Minibinder design against 2-(S)-hydroxypropyl-CoM dehydrogenase

Target, from Pseudomonadota: MGARLEGRRIVVTGAASGIGAAVARLAAAEGARVACLDRDGAGAAALATGLPLPGYSEQVDVTDPDAVKRAIDAAAKALGAIDGLVNSAGVVALGPISEMTIDTWRKVIDVNLTGTFIVSQATIPHMRNTLDAAIVNIASAQALMPIAGASAYAASKGGVQSLSKALAAELAPDIRVNCICPGLIDTPMNAGLKKAPEDGPPVPLDRYALRRWGKPEEIAASIVYLLSKDASYVTGATLAIDGGRTFH

Starting binder: MSKEDKKIYKFLKKKYKKDVKKAVKNGDDIDEVQEVYFNILIEYQAEGRIDLVKKMAKAVGEITEENQ

Every structure and binding effect described here is computed by a model, not measured.

1. The first mutant combines D5S and K58R. Binder Asp5, in helix 1, has no lasting target contact, while Lys58, in helix 3, rests on target Pro96 and forms a salt bridge with Glu99. Predicted affinity is higher, and both mutations enter the template, the best design so far. Ser5 stays off the interface; Arg58 keeps the lysine's contacts and also lies against Glu99. Its broader charged group may suit that carboxylate, though neither mutation is tested alone.

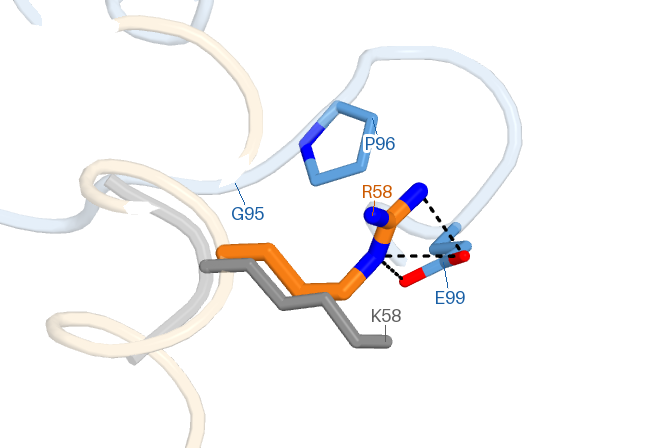
K58R beside target Gly95, Pro96 and Glu99, with the old side chain gray, the new one orange and target residues blue. Only one of the repeated predictions is pictured each time, with dashes for its possible hydrogen bonds; the text goes by what most predictions agree on, which may be fewer bonds.

2. Y44I and A46N alter helix 2 residues touching target Pro204 and Arg207, respectively, and R58S replaces the partner of target Glu99. This is a far poorer predicted binder, with no reliable placement on the target. Losing both the salt bridge and an aromatic ring against proline could explain it, but the three effects cannot be separated.

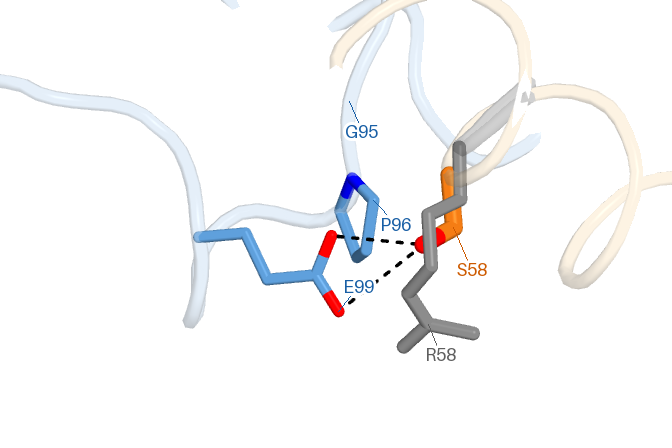
R58S with target Gly95, Pro96 and Glu99.

3. V36G removes a helix 2 side chain lying against target Asn190 and Trp213, and A57Y enlarges a helix 3 residue that grazes the target's Leu94 and Gly149 loops. The mutant ranks far worse. Tyr57 meets Leu94, but Gly36 makes little contact, and the binder shifts, losing hydrogen bonds to target Ser17 and Val92. Glycine probably leaves a gap and loosens the helix, while tyrosine may be too bulky.

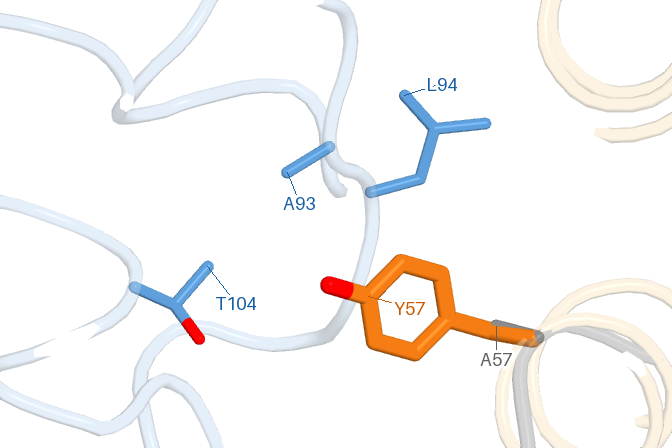
A57Y near target Ala93, Leu94 and Thr104, with the old binder overlaid on the new pose.

4. V36Q and A57L revisit those positions, together with E43W. Binder Glu43, in helix 2, lies beside target Pro204, hydrogen-bonds to Tyr208 and forms a salt bridge with Arg245. The predicted effect is strongly negative, and the model cannot dock the mutant with confidence. Tryptophan cannot supply the charge pairing, a plausible cause, although the larger residues at 36 and 57 may also contribute.

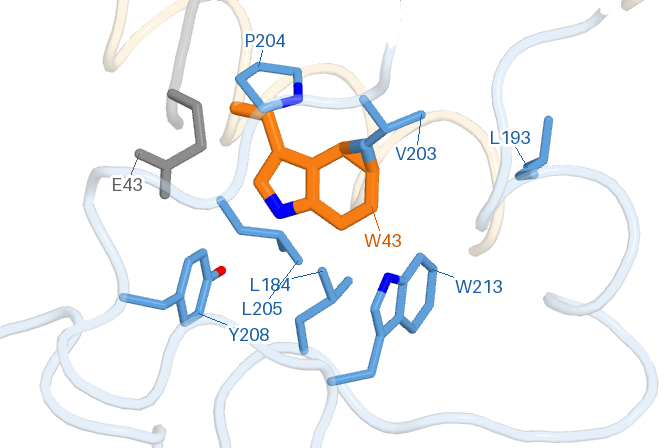
E43W among target Leu184, Leu193, Val203, Pro204, Tyr208 and Trp213.

5. K15Y changes a helix 1 residue touching target Gly192 and Leu193; F38I changes a helix 2 residue set among target Val92, Leu94, Gln142 and Tyr153. The mutant is more likely to bind, by the model, and becomes the template. Tyr15 adds contact with Pro197. Ile38 keeps Leu94, Gln142 and Tyr153 but gives up Val92, and binder Glu43 loses its bond to Tyr208. A ring may cover the nonpolar Leu193 patch better than lysine, or isoleucine may seat helix 2 more comfortably.

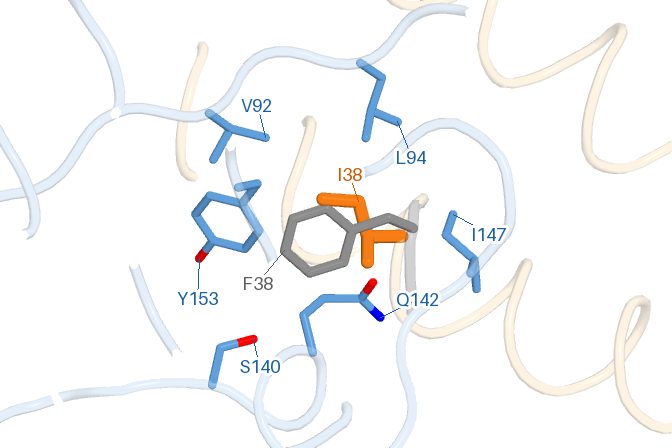
F38I among target Val92, Leu94, Ser140, Gln142, Ile147 and Tyr153.

6. D31N, E32D and G61K come next. In helix 2, Asp31 touches target Val91 and bonds to the Val92 backbone, while Glu32 bonds to target Ser17 and the Gly18 backbone and touches Met189. Gly61, in helix 3, only brushes target Leu94. Predicted affinity is essentially unchanged, so the template stays. Asn31 and Asp32 preserve the hydrogen bonds and Lys61 makes only glancing contact, which probably explains the even result.

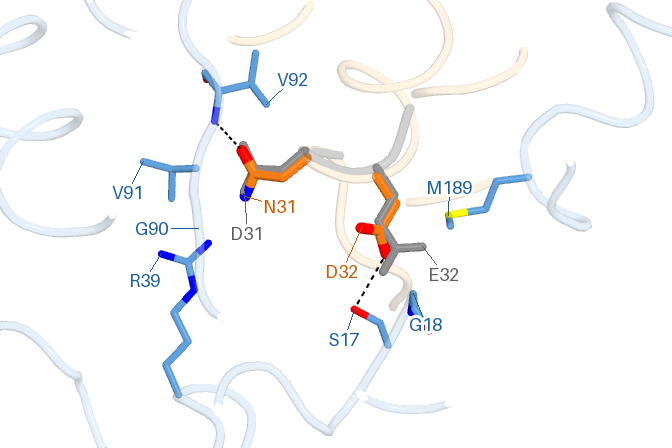
E32D and D31N near target Ser17, Gly18, Val91, Val92 and Met189.

7. E32D is now paired with D28F, at a binder loop residue that, like Glu32, touches target Met189. The mutant ranks much worse. The binder moves, neither new residue holds a contact, and helix 1 loses touch with target Pro197. Since Asp32 was tolerated in mutant 6, Phe28 is the likelier cause, perhaps because aspartate helps shape the loop before helix 2.

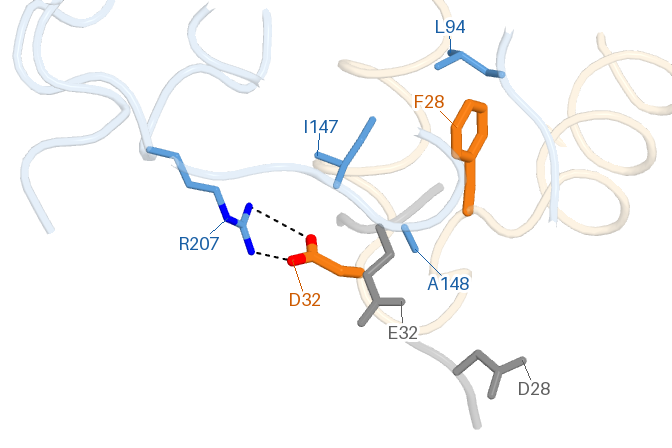
E32D and D28F with target Leu94, Ile147, Ala148 and Arg207, the old binder overlaid on the new pose.

8. E32D and G61K return with A57V; in this template, Ala57 rests against target Leu94 and Gly149. The predicted effect is neutral, and nothing is kept. Asp32 still bonds to target Ser17 and Gly18 but leaves Met189, Val57 holds Leu94, and Lys61 stays peripheral. Elsewhere, binder Glu35 gains a hydrogen bond to target Ser140 and loses contact with Val92, so small gains and losses may cancel.

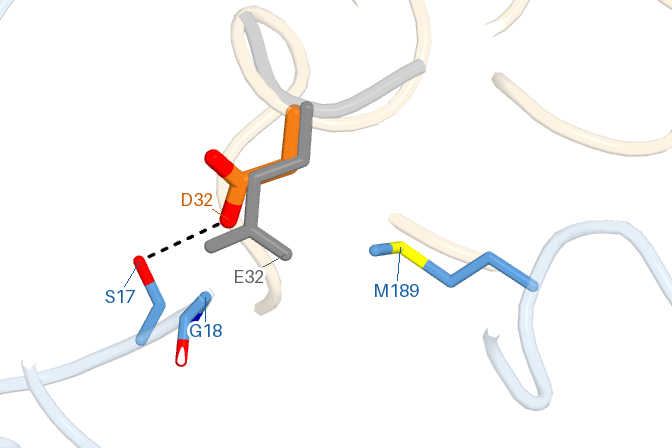
E32D beside target Ser17, Gly18 and Met189.

9. D29Y replaces a loop residue that skims target Ser17 and Met189, and A46N again replaces the alanine against target Arg207. By the model, this mutant is far less likely to bind, and it has no dependable pose. Asn46 also appeared in mutant 2, raising the suspicion that this site favors a small, helix-forming residue. Tyr29 could equally disturb the loop.

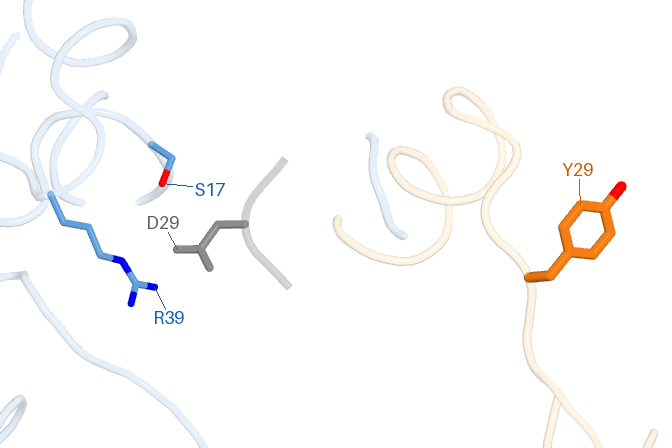
D29Y near target Ser17 and Arg39, with the mutant overlaid on the earlier design's pose.

10. I42Y changes a helix 2 residue lying on target Ile147, and R58H changes the arginine paired with target Glu99. Predicted affinity is lower. Tyr42 reaches further, adding Met145 and Arg245, while His58 keeps Pro96 but offers Glu99 a hydrogen bond in place of the salt bridge. The weaker charge pairing, or crowding by tyrosine, may outweigh the added surface.

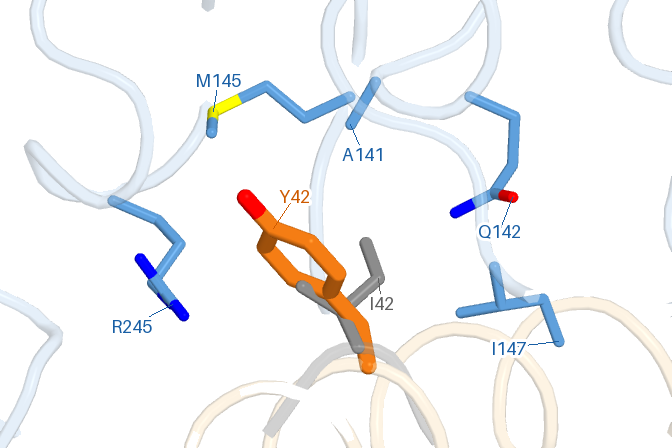
I42Y among target Ala141, Gln142, Met145, Ile147 and Arg245.

11. I42M and E43K alter neighbors in helix 2, the first touching target Ile147 and the second paired with target Arg245. The result is a much poorer predicted binder, for which the model finds no convincing complex. Lysine brings positive charge where glutamate met arginine, so repulsion is the likely explanation. That agrees with mutant 4, though Met42 is not cleared.

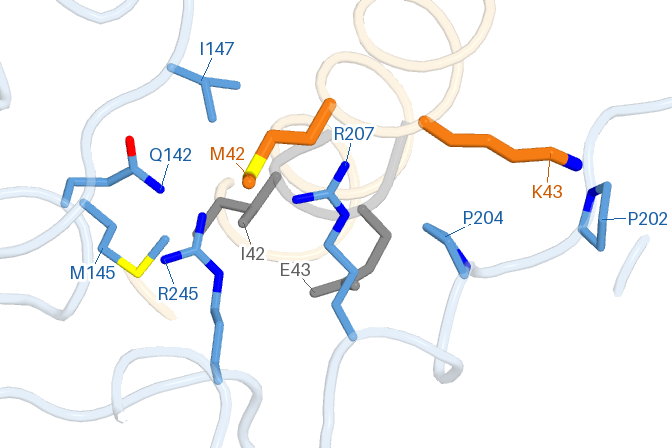
I42M and E43K near target Gln142, Met145, Ile147, Pro204, Arg207 and Arg245.

12. F11I replaces a helix 1 ring spanning target Leu193, Pro197 and Asp199 to Pro201, and E32V replaces the glutamate bonded to target Ser17 and Gly18. The mutant ranks worse. Ile11 reaches only Gly200 and Pro201, and Val32 only Met189. Reduced coverage and lost hydrogen bonds are both plausible costs.

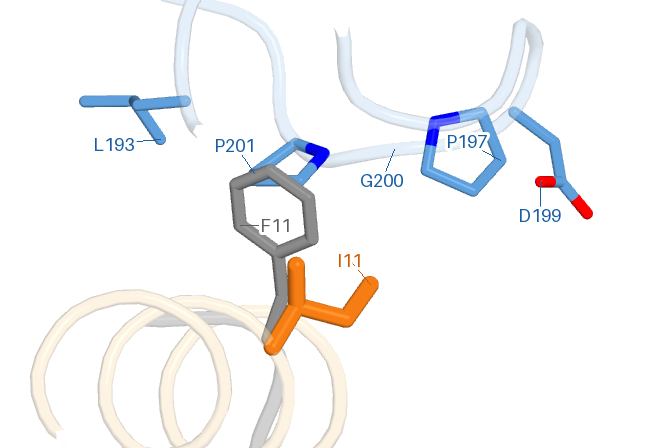
F11I against target Leu193, Pro197, Asp199, Gly200 and Pro201.

13. V33Y, Y44W and K54Y each introduce a larger or aromatic side chain. Val33 and Tyr44, in helix 2, touch target Met189 and Pro204, respectively; Lys54, in helix 3, is just within reach of target Ala148. The predicted effect is negative. Tyr33 and Trp44 keep the same partners, and Tyr54 meets Pro96, so the contacts do not explain the decline.

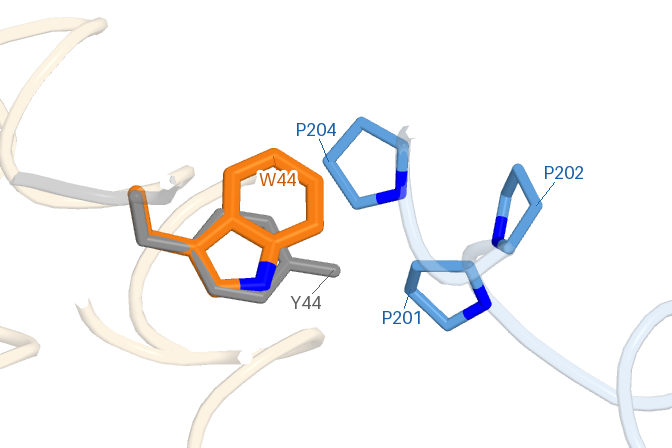
Y44W beside target Pro201, Pro202 and Pro204.

14. D31N, A57V and G61K are combined, changing the aspartate bonded to target Val92, the alanine against Leu94 and Gly149, and the glycine near Leu94. This is a better predicted binder and becomes the template. Asn31 keeps the backbone bond, Val57 adds Gly95, and Lys61 remains marginal. Binder Ile38 and Asn39 gain hydrogen bonds to target Gln142. Valine may fill the space between the target loops, and lysine may steady helix 3. Mutants 6 and 8 each held two of these mutations without gain, so either the combination matters or their E32D masked a benefit.

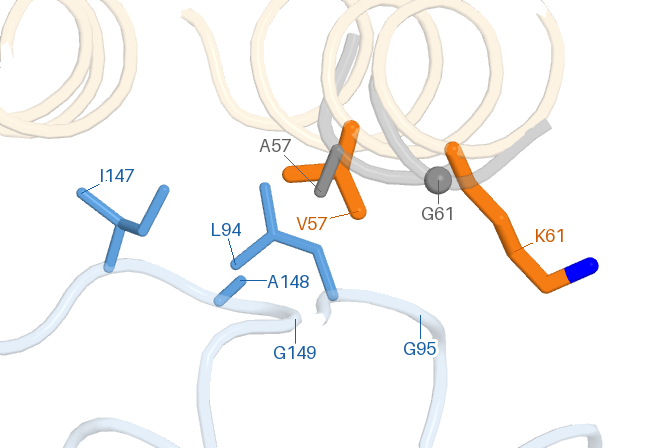
A57V and G61K near target Leu94, Gly95, Ile147, Ala148 and Gly149.

15. E35Q and E47D both lie in helix 2. Glu35 touches target Val92 and hydrogen-bonds to Tyr153, while Glu47 lightly contacts target Pro204 and Arg207. The mutant ranks about level with the template and is not kept. Gln35 loses Tyr153, but Asp47 and Glu43 both form salt bridges with target Arg207, which may compensate.

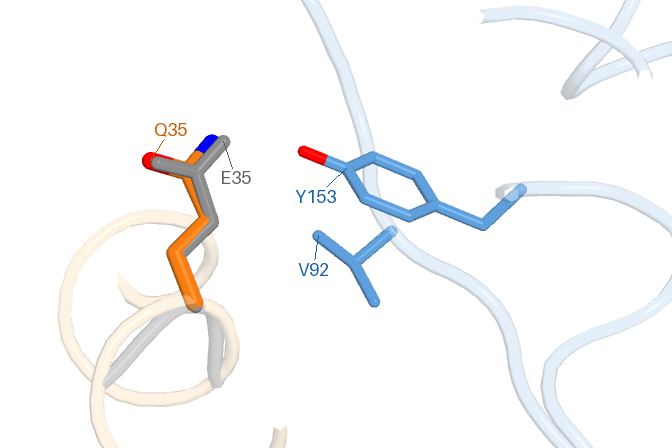
E35Q beside target Val92 and Tyr153.

16. E32F replaces the glutamate bonded to target Ser17 and Gly18, and V57W replaces the valine against target Leu94, Gly95 and Gly149. Predicted affinity falls. Phe32 touches Gly18, Thr187 and Met189 but loses the hydrogen bonds. Trp57 adds Pro96 and a bond to the Ala148 backbone, while binder Arg58 loses its salt bridge with Glu99. The extra bulk apparently fails to repay the lost polar interactions.

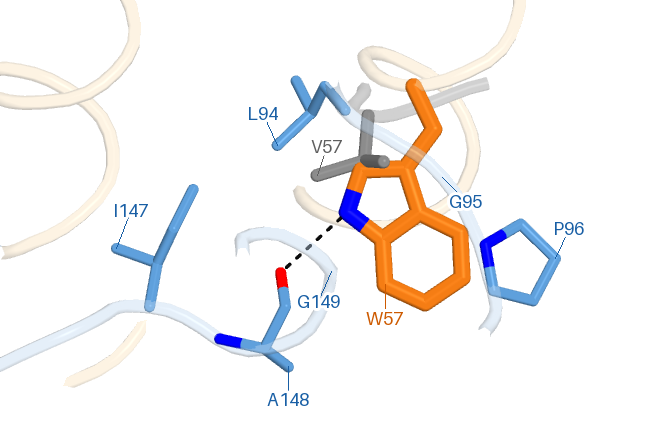
V57W among target Leu94, Gly95, Pro96, Ile147, Ala148 and Gly149.

The best design is mutant 14, which carries D5S, K15Y, D31N, F38I, A57V, K58R and G61K. It is a far better predicted binder than the start, with a confidently modelled interface.

Final binder: MSKESKKIYKFLKKYYKKDVKKAVKNGDDINEVQEVYINILIEYQAEGRIDLVKKMVRAVKEITEENQ

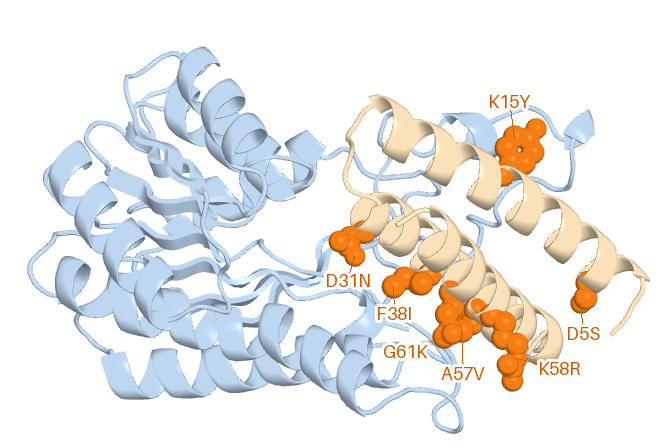
The final complex, with the target pale blue, the binder pale orange and side chains that differ from the start as orange spheres.

The predictions favor a binder whose helix 2 carries most of the interface, though the mutations came in groups and individual preferences remain inferences. Its nonpolar face uses Val36 against target Trp213, Ile38 against Leu94 and Tyr153, Ile40 against Leu193 and Val203, and Leu41 and Ile42 against Ile147. Its polar anchors are an acid at 32 for target Ser17 and Gly18, Glu43 for Arg245, and Asn31, Asn39 and Gln45 for the target backbone. On the flanks, the model favors aromatic rings at binder positions 11 and 15 over target Leu193, a compact valine at 57 beside Leu94, and arginine at 58 facing Glu99.

The predictions argue against removing or reversing the charge at 43, placing nonpolar residues at 32, or putting aromatics at loop positions 28 and 29. Glycine or glutamine at 36, asparagine at 46, side chains larger than valine at 57, and serine or histidine at 58 appear only in poorer predicted binders. Added bulk is best avoided where it costs a hydrogen bond or salt bridge.